# Substitutions in a minibinder against a non-heme iron oxygenase ferredoxin subunit

Target, the ferredoxin subunit from a Chloroflexota bacterium: MGFRAAEAAVAAADAAASGGGSGDDFEEVADSTVVPEGEVIGVDVAGQHVVVGRVDGQVYAIGGICTHQYAELEEGGLDGEIVMCPLHDSGFNIKTGAAVRLPASTPVPTYAVKEENGKIYVGRQPAAQS

Starting 75-residue binder: GEYDENGIIRFPAERDGRIYYFEYDKRTHRAYVYDSNGNLLVDVLWKYFEFRDGDYERKERRFARIMFKAIDRLQ

Predicted structure:
């Protein structure tokens, strides 16, 4: 039984998810308690506006500025897995960043996210957009 | 409210006829909630955006809503 394999698998998954370099590619952004099921919050990640939400027990992170009119997406809330813009009912899938309700048609970036020991961490570099 | 010279914003909010006091420290990124007797109910990390000029009330109400949910989950 290899403790190396279990530890390496966790570390490798985190590194791959972040697309990142060293162990400081993630930023601790919140205690898990401020992201309850079905809520989305805004956080700062390396000067970037990011929204973090919890859907079916899992946390996800996407760019937090609506691509239509620059509204802060956490102000519109979460409808299922769709983050709603407060201004014109644009919507973005929190898992993929895809624009899924008009008028917004340009996706937002996704961010790597992990949750450990009651803390939420978000990757400082956005992932490639889909 | 506005941030004071130490980077702390404070504001009250009410739930169920009881007043609570909220604080956010932008230097440490910690959020606090106290009851009317001064007892600390919540002390959590939330690396939040700075409250923007001219929209403090809406941001405070949303902040309080999330923090009340945190209180309910911790108790």
């Amino acid at each position: 039984m290899g403790f190396r394999a279990a530890e390496a698998a966790v570390a490798a998954a985190d590194a791959a998810a972040s697309g990142g370099g060293s162990g400081d590619d993630f930023e601790e952004v919140a205690d898990s308690t401020v992201v309850p099921e079905g809520e989305v919050i805004g956080v700062d990640v390396a000067g970037q506006h990011v929204v973090v939400g919890r859907v079916d027990g899992q946390v996800y992170a996407i760019g937090g500025i609506c691509t239509h009119q620059y509204a802060e997406l956490e102000e519109g809330g979460l409808d299922g897995e769709i983050v709603m813009c407060p201004l014109h009912d644009s919507g973005f899938n929190i898992k993929t960043g895809a624009a899924v309700r008009l008028p917004a048609s340009t996706p937002v970036p996704t961010y790597a996210v992990k949750e450990e020991n009651g803390k939420i961490y978000v990757g400082r570099q956005p992932a490639a957009q889909s | 409210g506005e941030y004071d010279e130490n980077g702390i914003i404070r504001f009250p909010a009410e739930r169920d006829g009881r007043i609570y006091y909220f604080e956010y420290d932008k230097r440490t990124h910690r959020a606090y909630v106290y009851d009317s007797n001064g007892n600390l109910l919540v002390d959590v990390l939330w690396k939040y955006f700075e409250f923007r000029d001219g929209d403090y009330e809406r941001k405070e109400r949303r902040f309080a809503r999330i923090m009340f949910k945190a209180i309910d989950r911790l108790q």

The target site is acidic, combining strands (within residues 27–50), short helices and loops. The binder meets it mainly through its fourth strand, the following loop and a helix. All structures and binding effects here come from computation, not experiment. Each variant alters the baseline, the best design so far.

## p.Tyr48Asn/p.Arg62Gln/p.Lys69Glu

Predicted affinity after p.Tyr48Asn/p.Arg62Gln/p.Lys69Glu is reduced. In the binder helix, Gln62 loses arginine's hydrogen bonds to the backbone of target Val40 and Glu74. Glu69 turns a salt bridge with target Glu39 into a likely repulsion. Loop position 48 remains marginal.

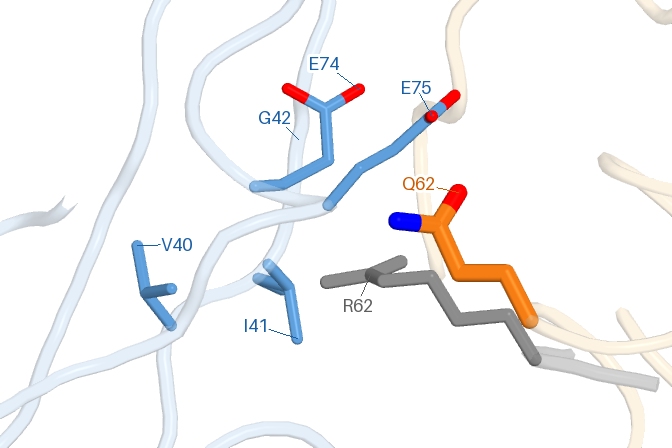
p.Arg62Gln near target Val40, Glu74 and Glu75, with the old side chain gray, the new one orange and target residues blue. The close-ups each come from a single predicted structure, whose polar contacts are dashed; a bond that most other predictions lack is treated as absent in the text.

## p.Arg30Gln/p.Lys47Phe/p.Arg58Val

For p.Arg30Gln/p.Lys47Phe/p.Arg58Val, the model expects binding to fall sharply. No reliable complex emerges. The replaced residues formed salt bridges with target Asp31, Glu27 and Glu75, respectively, so the binder probably loses too much charge complementarity.

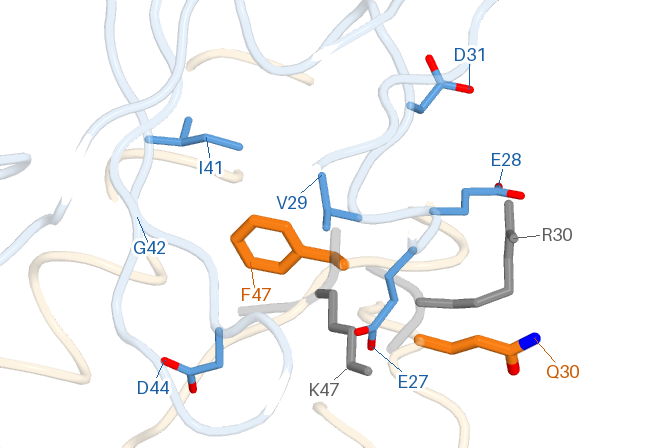
p.Lys47Phe and p.Arg30Gln with target Glu27, Val29, Asp31 and Asp44.

## p.Arg30Gln/p.Leu45Gln

The predicted direction of binding with p.Arg30Gln/p.Leu45Gln is downward. Gln30 gives up the salt bridge to target Asp31. Strand residue Gln45 keeps its backbone hydrogen bonds to that aspartate but loses leucine's packing against target Glu28, Val29 and Ala30, suggesting that strand pairing benefits from side-chain support.

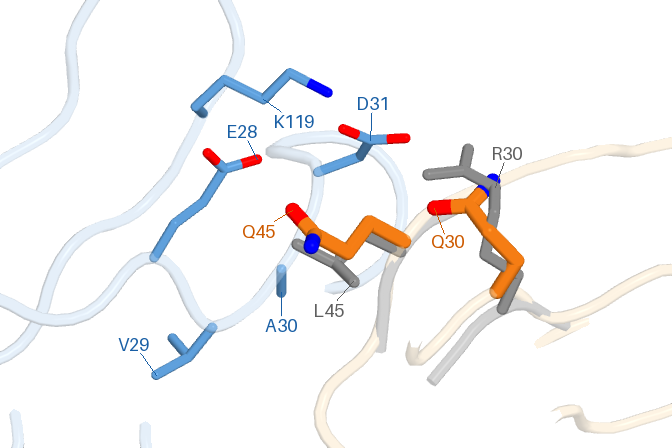
p.Leu45Gln and p.Arg30Gln beside target residues 28–31.

## p.Leu45Phe/p.Lys47Val

In the p.Leu45Phe/p.Lys47Val variant, modelled recognition is far poorer than in the baseline. The binder cannot be placed with confidence. Both positions paired with the target backbone, and valine cannot replace lysine's salt bridge to target Glu27, although this variant cannot apportion the loss.

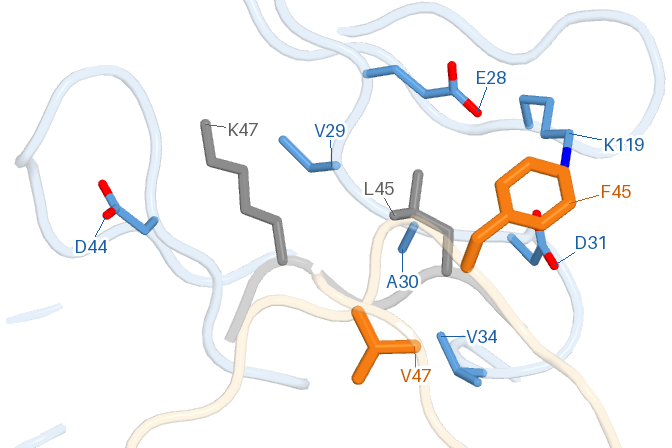
p.Lys47Val and p.Leu45Phe, laid onto the baseline pose, near target Val29, Asp31 and Asp44.

## p.Asp43Ile/p.Leu45Ile/p.Phe49Trp

p.Asp43Ile/p.Leu45Ile/p.Phe49Trp appears inconsequential for predicted binding, and is not retained. The larger Trp49 extends loop packing to target Asp44 and Gly47 and hydrogen-bonds to target His49. Ile45 shifts its packing from target residues 28–30 to Asp31, binder Arg30 loses its salt bridge, and position 43 stays peripheral. Gains and losses may cancel.

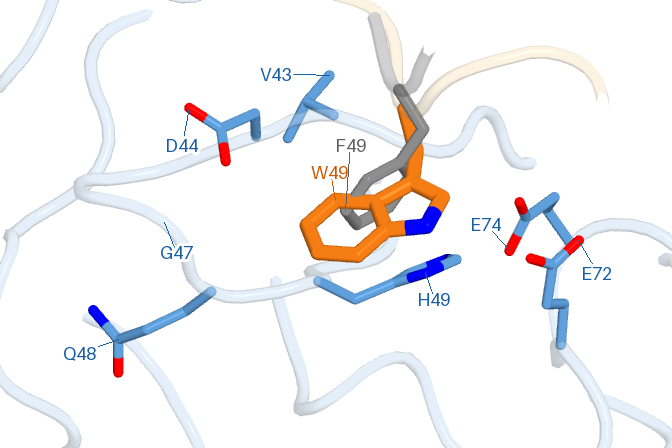
p.Phe49Trp with target Asp44, Gly47, Gln48 and His49.

## p.Val44Asn/p.Arg52Ser/p.Arg58Tyr

The computed outcome for p.Val44Asn/p.Arg52Ser/p.Arg58Tyr is a large loss against the baseline. No dependable binding mode is found. Binder Val44 packed against target Asp31 and Val34, while the arginines paired with target Glu72 and Glu75. Both hydrophobic contact and charge attraction plausibly suffer.

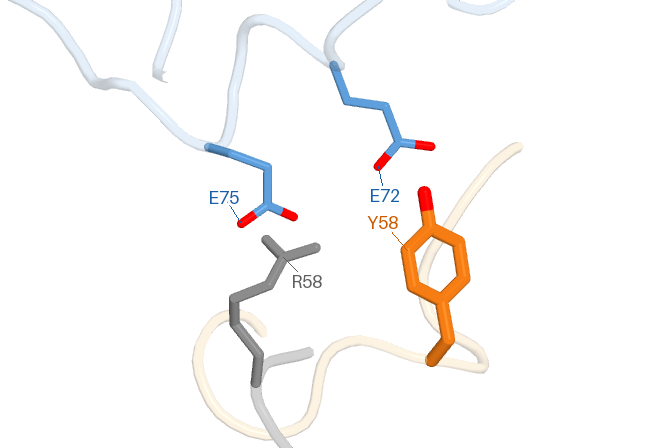
p.Arg58Tyr, superimposed on the baseline pose, with target Glu72 and Glu75.

## p.Phe49Gln/p.Arg58Lys/p.Ile66Asp

Affinity after p.Phe49Gln/p.Arg58Lys/p.Ile66Asp is predicted to be reduced. Lys58 preserves the salt bridge to target Glu75, and Gln49 hydrogen-bonds to target His49 and Glu74. Asp66, however, abandons isoleucine's packing on target Val34, Glu39 and Ile41, and binder Arg65 loses its bridge to target Glu39. A carboxylate probably suits this partly hydrophobic, partly acidic patch poorly.

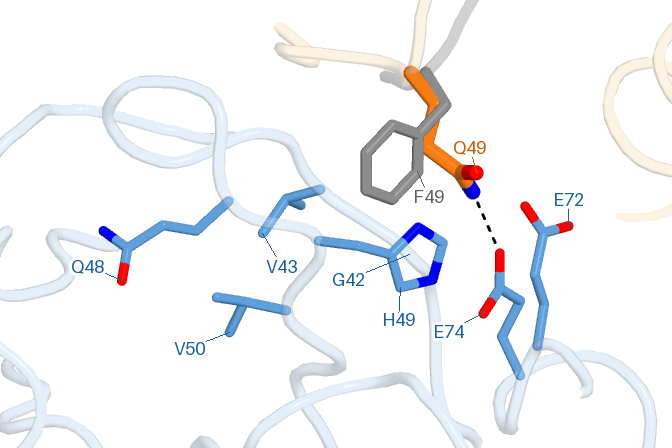
p.Phe49Gln near target Gln48, His49 and Glu74.

## p.Leu45Phe/p.Phe49Tyr/p.Ala70Val

For p.Leu45Phe/p.Phe49Tyr/p.Ala70Val, the model expects binding to rise, and this becomes the baseline. Phe45 keeps leucine's contacts, Tyr49 adds packing on target Val43 and Asp44, and helix residue Val70 grazes target Thr33 and Val34. Broader packing may explain the gain. The tolerance of Phe45 here implicates Val47 in their earlier joint loss.

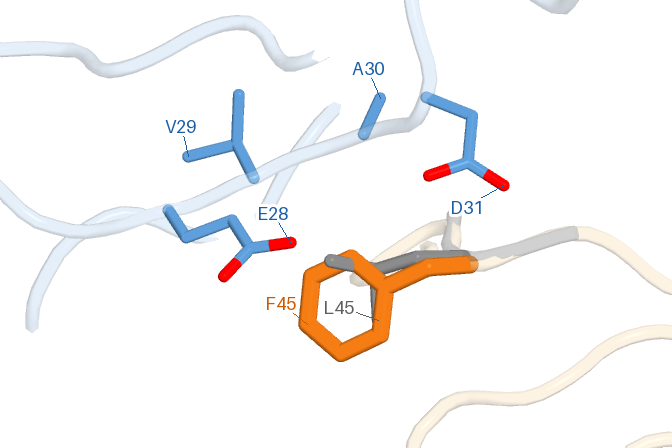
p.Leu45Phe against target Glu28, Val29, Ala30 and Asp31.

## p.Lys47Tyr/p.Glu50Tyr/p.Arg58Glu

With p.Lys47Tyr/p.Glu50Tyr/p.Arg58Glu, predicted binding moves steeply downward. Tyr47 retains backbone pairing with target Val29 and Asp44 but loses the bridge to target Glu27. Glu58 confronts its former partner, target Glu75, with like charge. Tyr50 removes a negative charge near target Glu72 and Glu74, apparently without compensating.

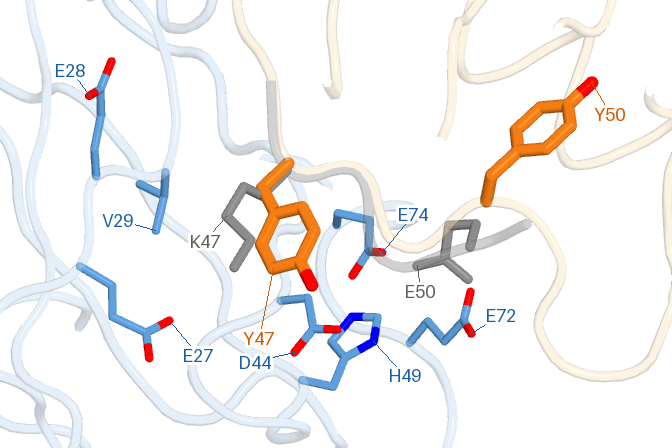
p.Lys47Tyr and p.Glu50Tyr with target Glu27, Val29, Asp44, Glu72 and Glu74.

## p.Arg18Glu/p.Lys47Tyr/p.Tyr49Ser

In the p.Arg18Glu/p.Lys47Tyr/p.Tyr49Ser variant, computed recognition is poorer than in the baseline. Tyr47 again forfeits the bridge to target Glu27. The small Ser49 hydrogen-bonds to target His49 but sheds the ring's packing, and position 18 makes no lasting target contact. The loop changes are the likelier causes.

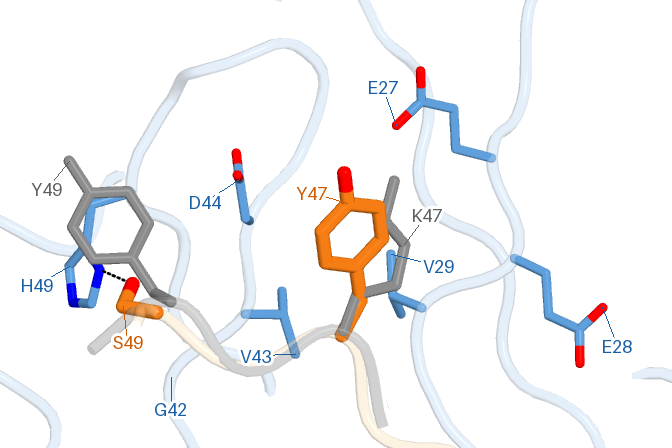
p.Lys47Tyr and p.Tyr49Ser near target Glu27, Val29, Asp44 and His49.

## p.Arg62Lys/p.Met67Lys

p.Arg62Lys/p.Met67Lys appears strongly unfavorable to modelled binding. The binder's position becomes uncertain. In this baseline, Arg62 bridges target Glu72 and Glu75, while Met67 brushes target Val34. Lysine may fit position 62 poorly despite conserving charge, or Lys67 may introduce charge into a nonpolar setting.

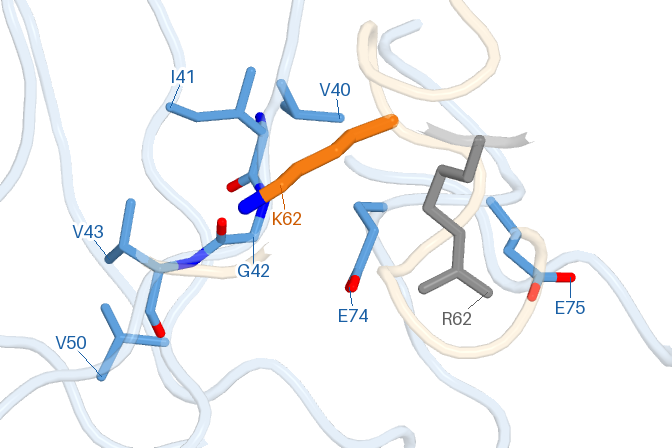
p.Arg62Lys, overlaid on the baseline pose, near target Val40, Glu74 and Glu75.

## p.Arg62His/p.Gln75Leu

The predicted outcome for p.Arg62His/p.Gln75Leu is neutral, and the baseline stands. His62 loses arginine's salt bridges but packs on target Glu74 and hydrogen-bonds to the backbone of target Val40. Binder position 75 stays clear of the target. Positive charge at position 62 thus seems dispensable when other contacts substitute.

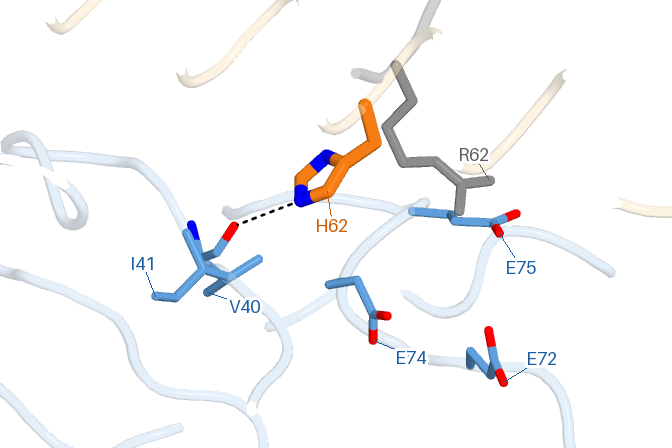
p.Arg62His with target Val40, Glu72, Glu74 and Glu75.

## p.Phe45Tyr/p.Tyr49Arg

Predicted affinity after p.Phe45Tyr/p.Tyr49Arg is essentially unchanged, so neither substitution is kept. Tyr45 reproduces phenylalanine's contacts. Arg49 trades some packing for a salt bridge to target Asp44 and a hydrogen bond to target His49, apparently an even exchange.

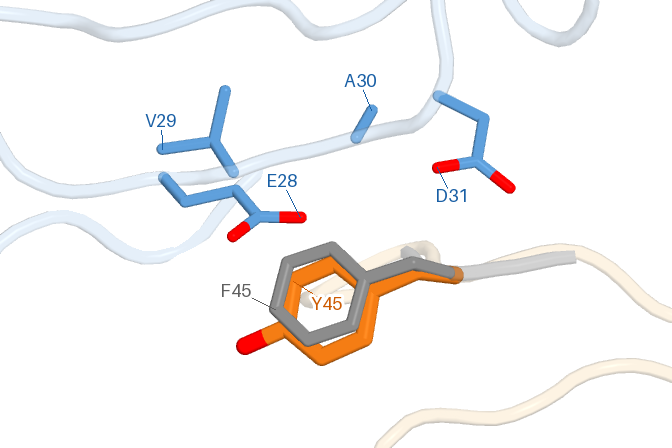
p.Phe45Tyr beside target residues 28–31.

## p.Asp55Glu/p.Phe63Met

For p.Asp55Glu/p.Phe63Met, the model expects binding to rise, and both substitutions enter the baseline. Their own contacts do not explain this: Glu55 brings like charge near target Glu72, and Met63 makes no persistent target contact. The helix changes may act indirectly, since binder Tyr48 now packs on target Gly42 and hydrogen-bonds to target Glu74, while binder Lys47 adds a hydrogen bond to the backbone of target Asp44.

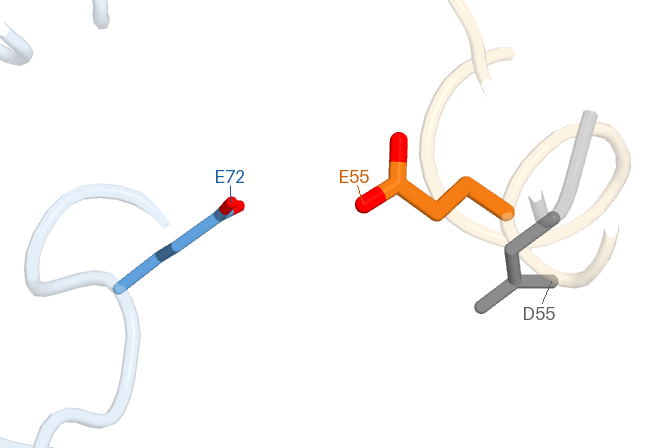
p.Asp55Glu near target Glu72.

## p.Arg30Ala/p.Lys69Phe

The computed direction of binding with p.Arg30Ala/p.Lys69Phe is downward. Phe69 still packs on target Pro36 but cannot form a salt bridge with target Glu39, and binder Lys59 loses its bridge to target Glu75. Arg30 only skims target Asp31 in this baseline, making position 69 the likelier cause.

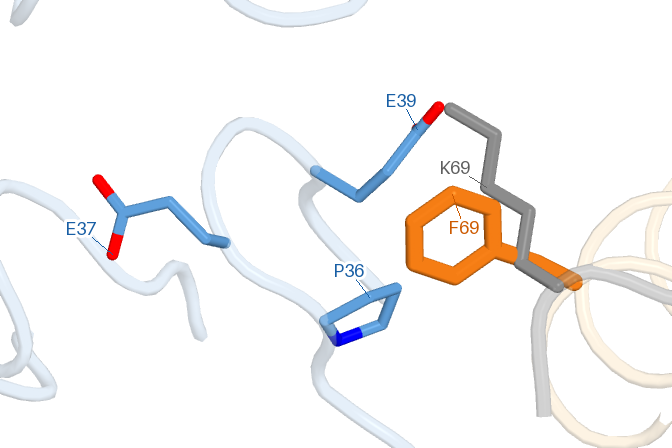
p.Lys69Phe with target Pro36, Glu37 and Glu39.

## p.Phe45Leu/p.Arg65Lys/p.Arg73Pro

In the p.Phe45Leu/p.Arg65Lys/p.Arg73Pro variant, predicted recognition is far poorer than in the baseline. No credible complex forms. Leu45 packed well in the starting design, so suspicion falls elsewhere: Lys65 may not reproduce arginine's bridge to target Glu39, and Pro73 may distort the helix end near target Pro36.

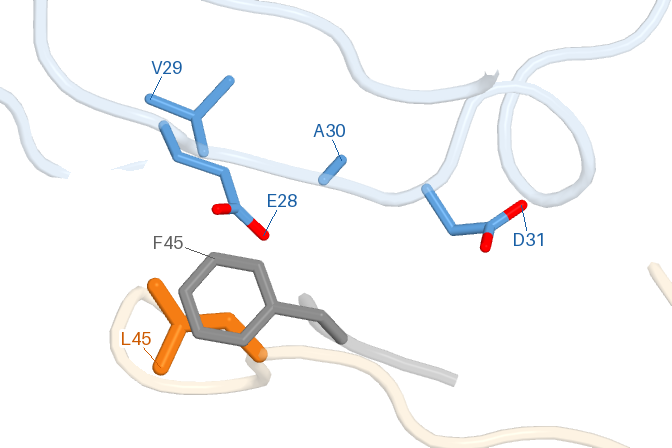
p.Phe45Leu next to target Glu28, Val29, Ala30 and Asp31.

## Final design and target preferences

The best design carries p.Leu45Phe/p.Phe49Tyr/p.Asp55Glu/p.Phe63Met/p.Ala70Val. Its interface is confidently modelled, and its predicted binding far exceeds that of the starting design.

Final sequence: GEYDENGIIRFPAERDGRIYYFEYDKRTHRAYVYDSNGNLLVDVFWKYYEFRDGEYERKERRMARIMFKVIDRLQ

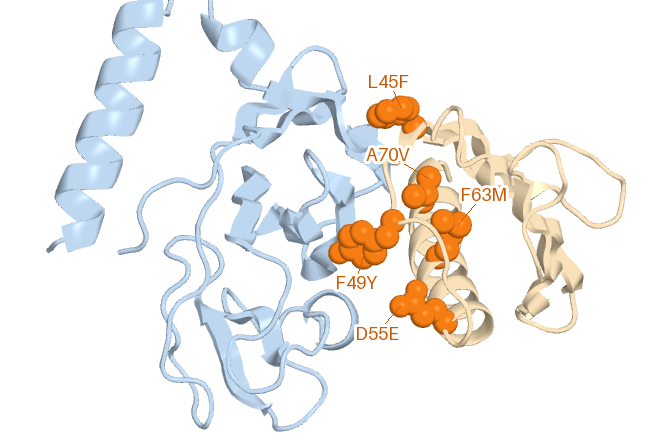
The final complex, with the target pale blue, the binder pale orange and side chains differing from the start as orange spheres.

Because substitutions come in groups, individual preferences are inferences. The predictions favor backbone pairing of binder positions 45 and 47 with target Val29, Asp31 and Asp44, supported by a bulky hydrophobic or aromatic residue at 45 and lysine at 47. Nonpolar binder Val44, Trp46 and Ile66 cover the patch around target Val34 and Ile41. Binder Tyr48 hydrogen-bonds to target Glu74, and position 49 suits a large side chain, aromatic or arginine, against target Asp44 and His49.

Along the binder helix, the predictions favor positive residues at 58 and 59 facing target Glu72, Glu74 and Glu75, and at 65 and 69 facing target Glu39. Position 62 accepts arginine or histidine. They disfavor replacing Lys47, removing or reversing the charges at 58 and 69, placing small polar residues at 44, 49 or 66, and introducing proline into the helix.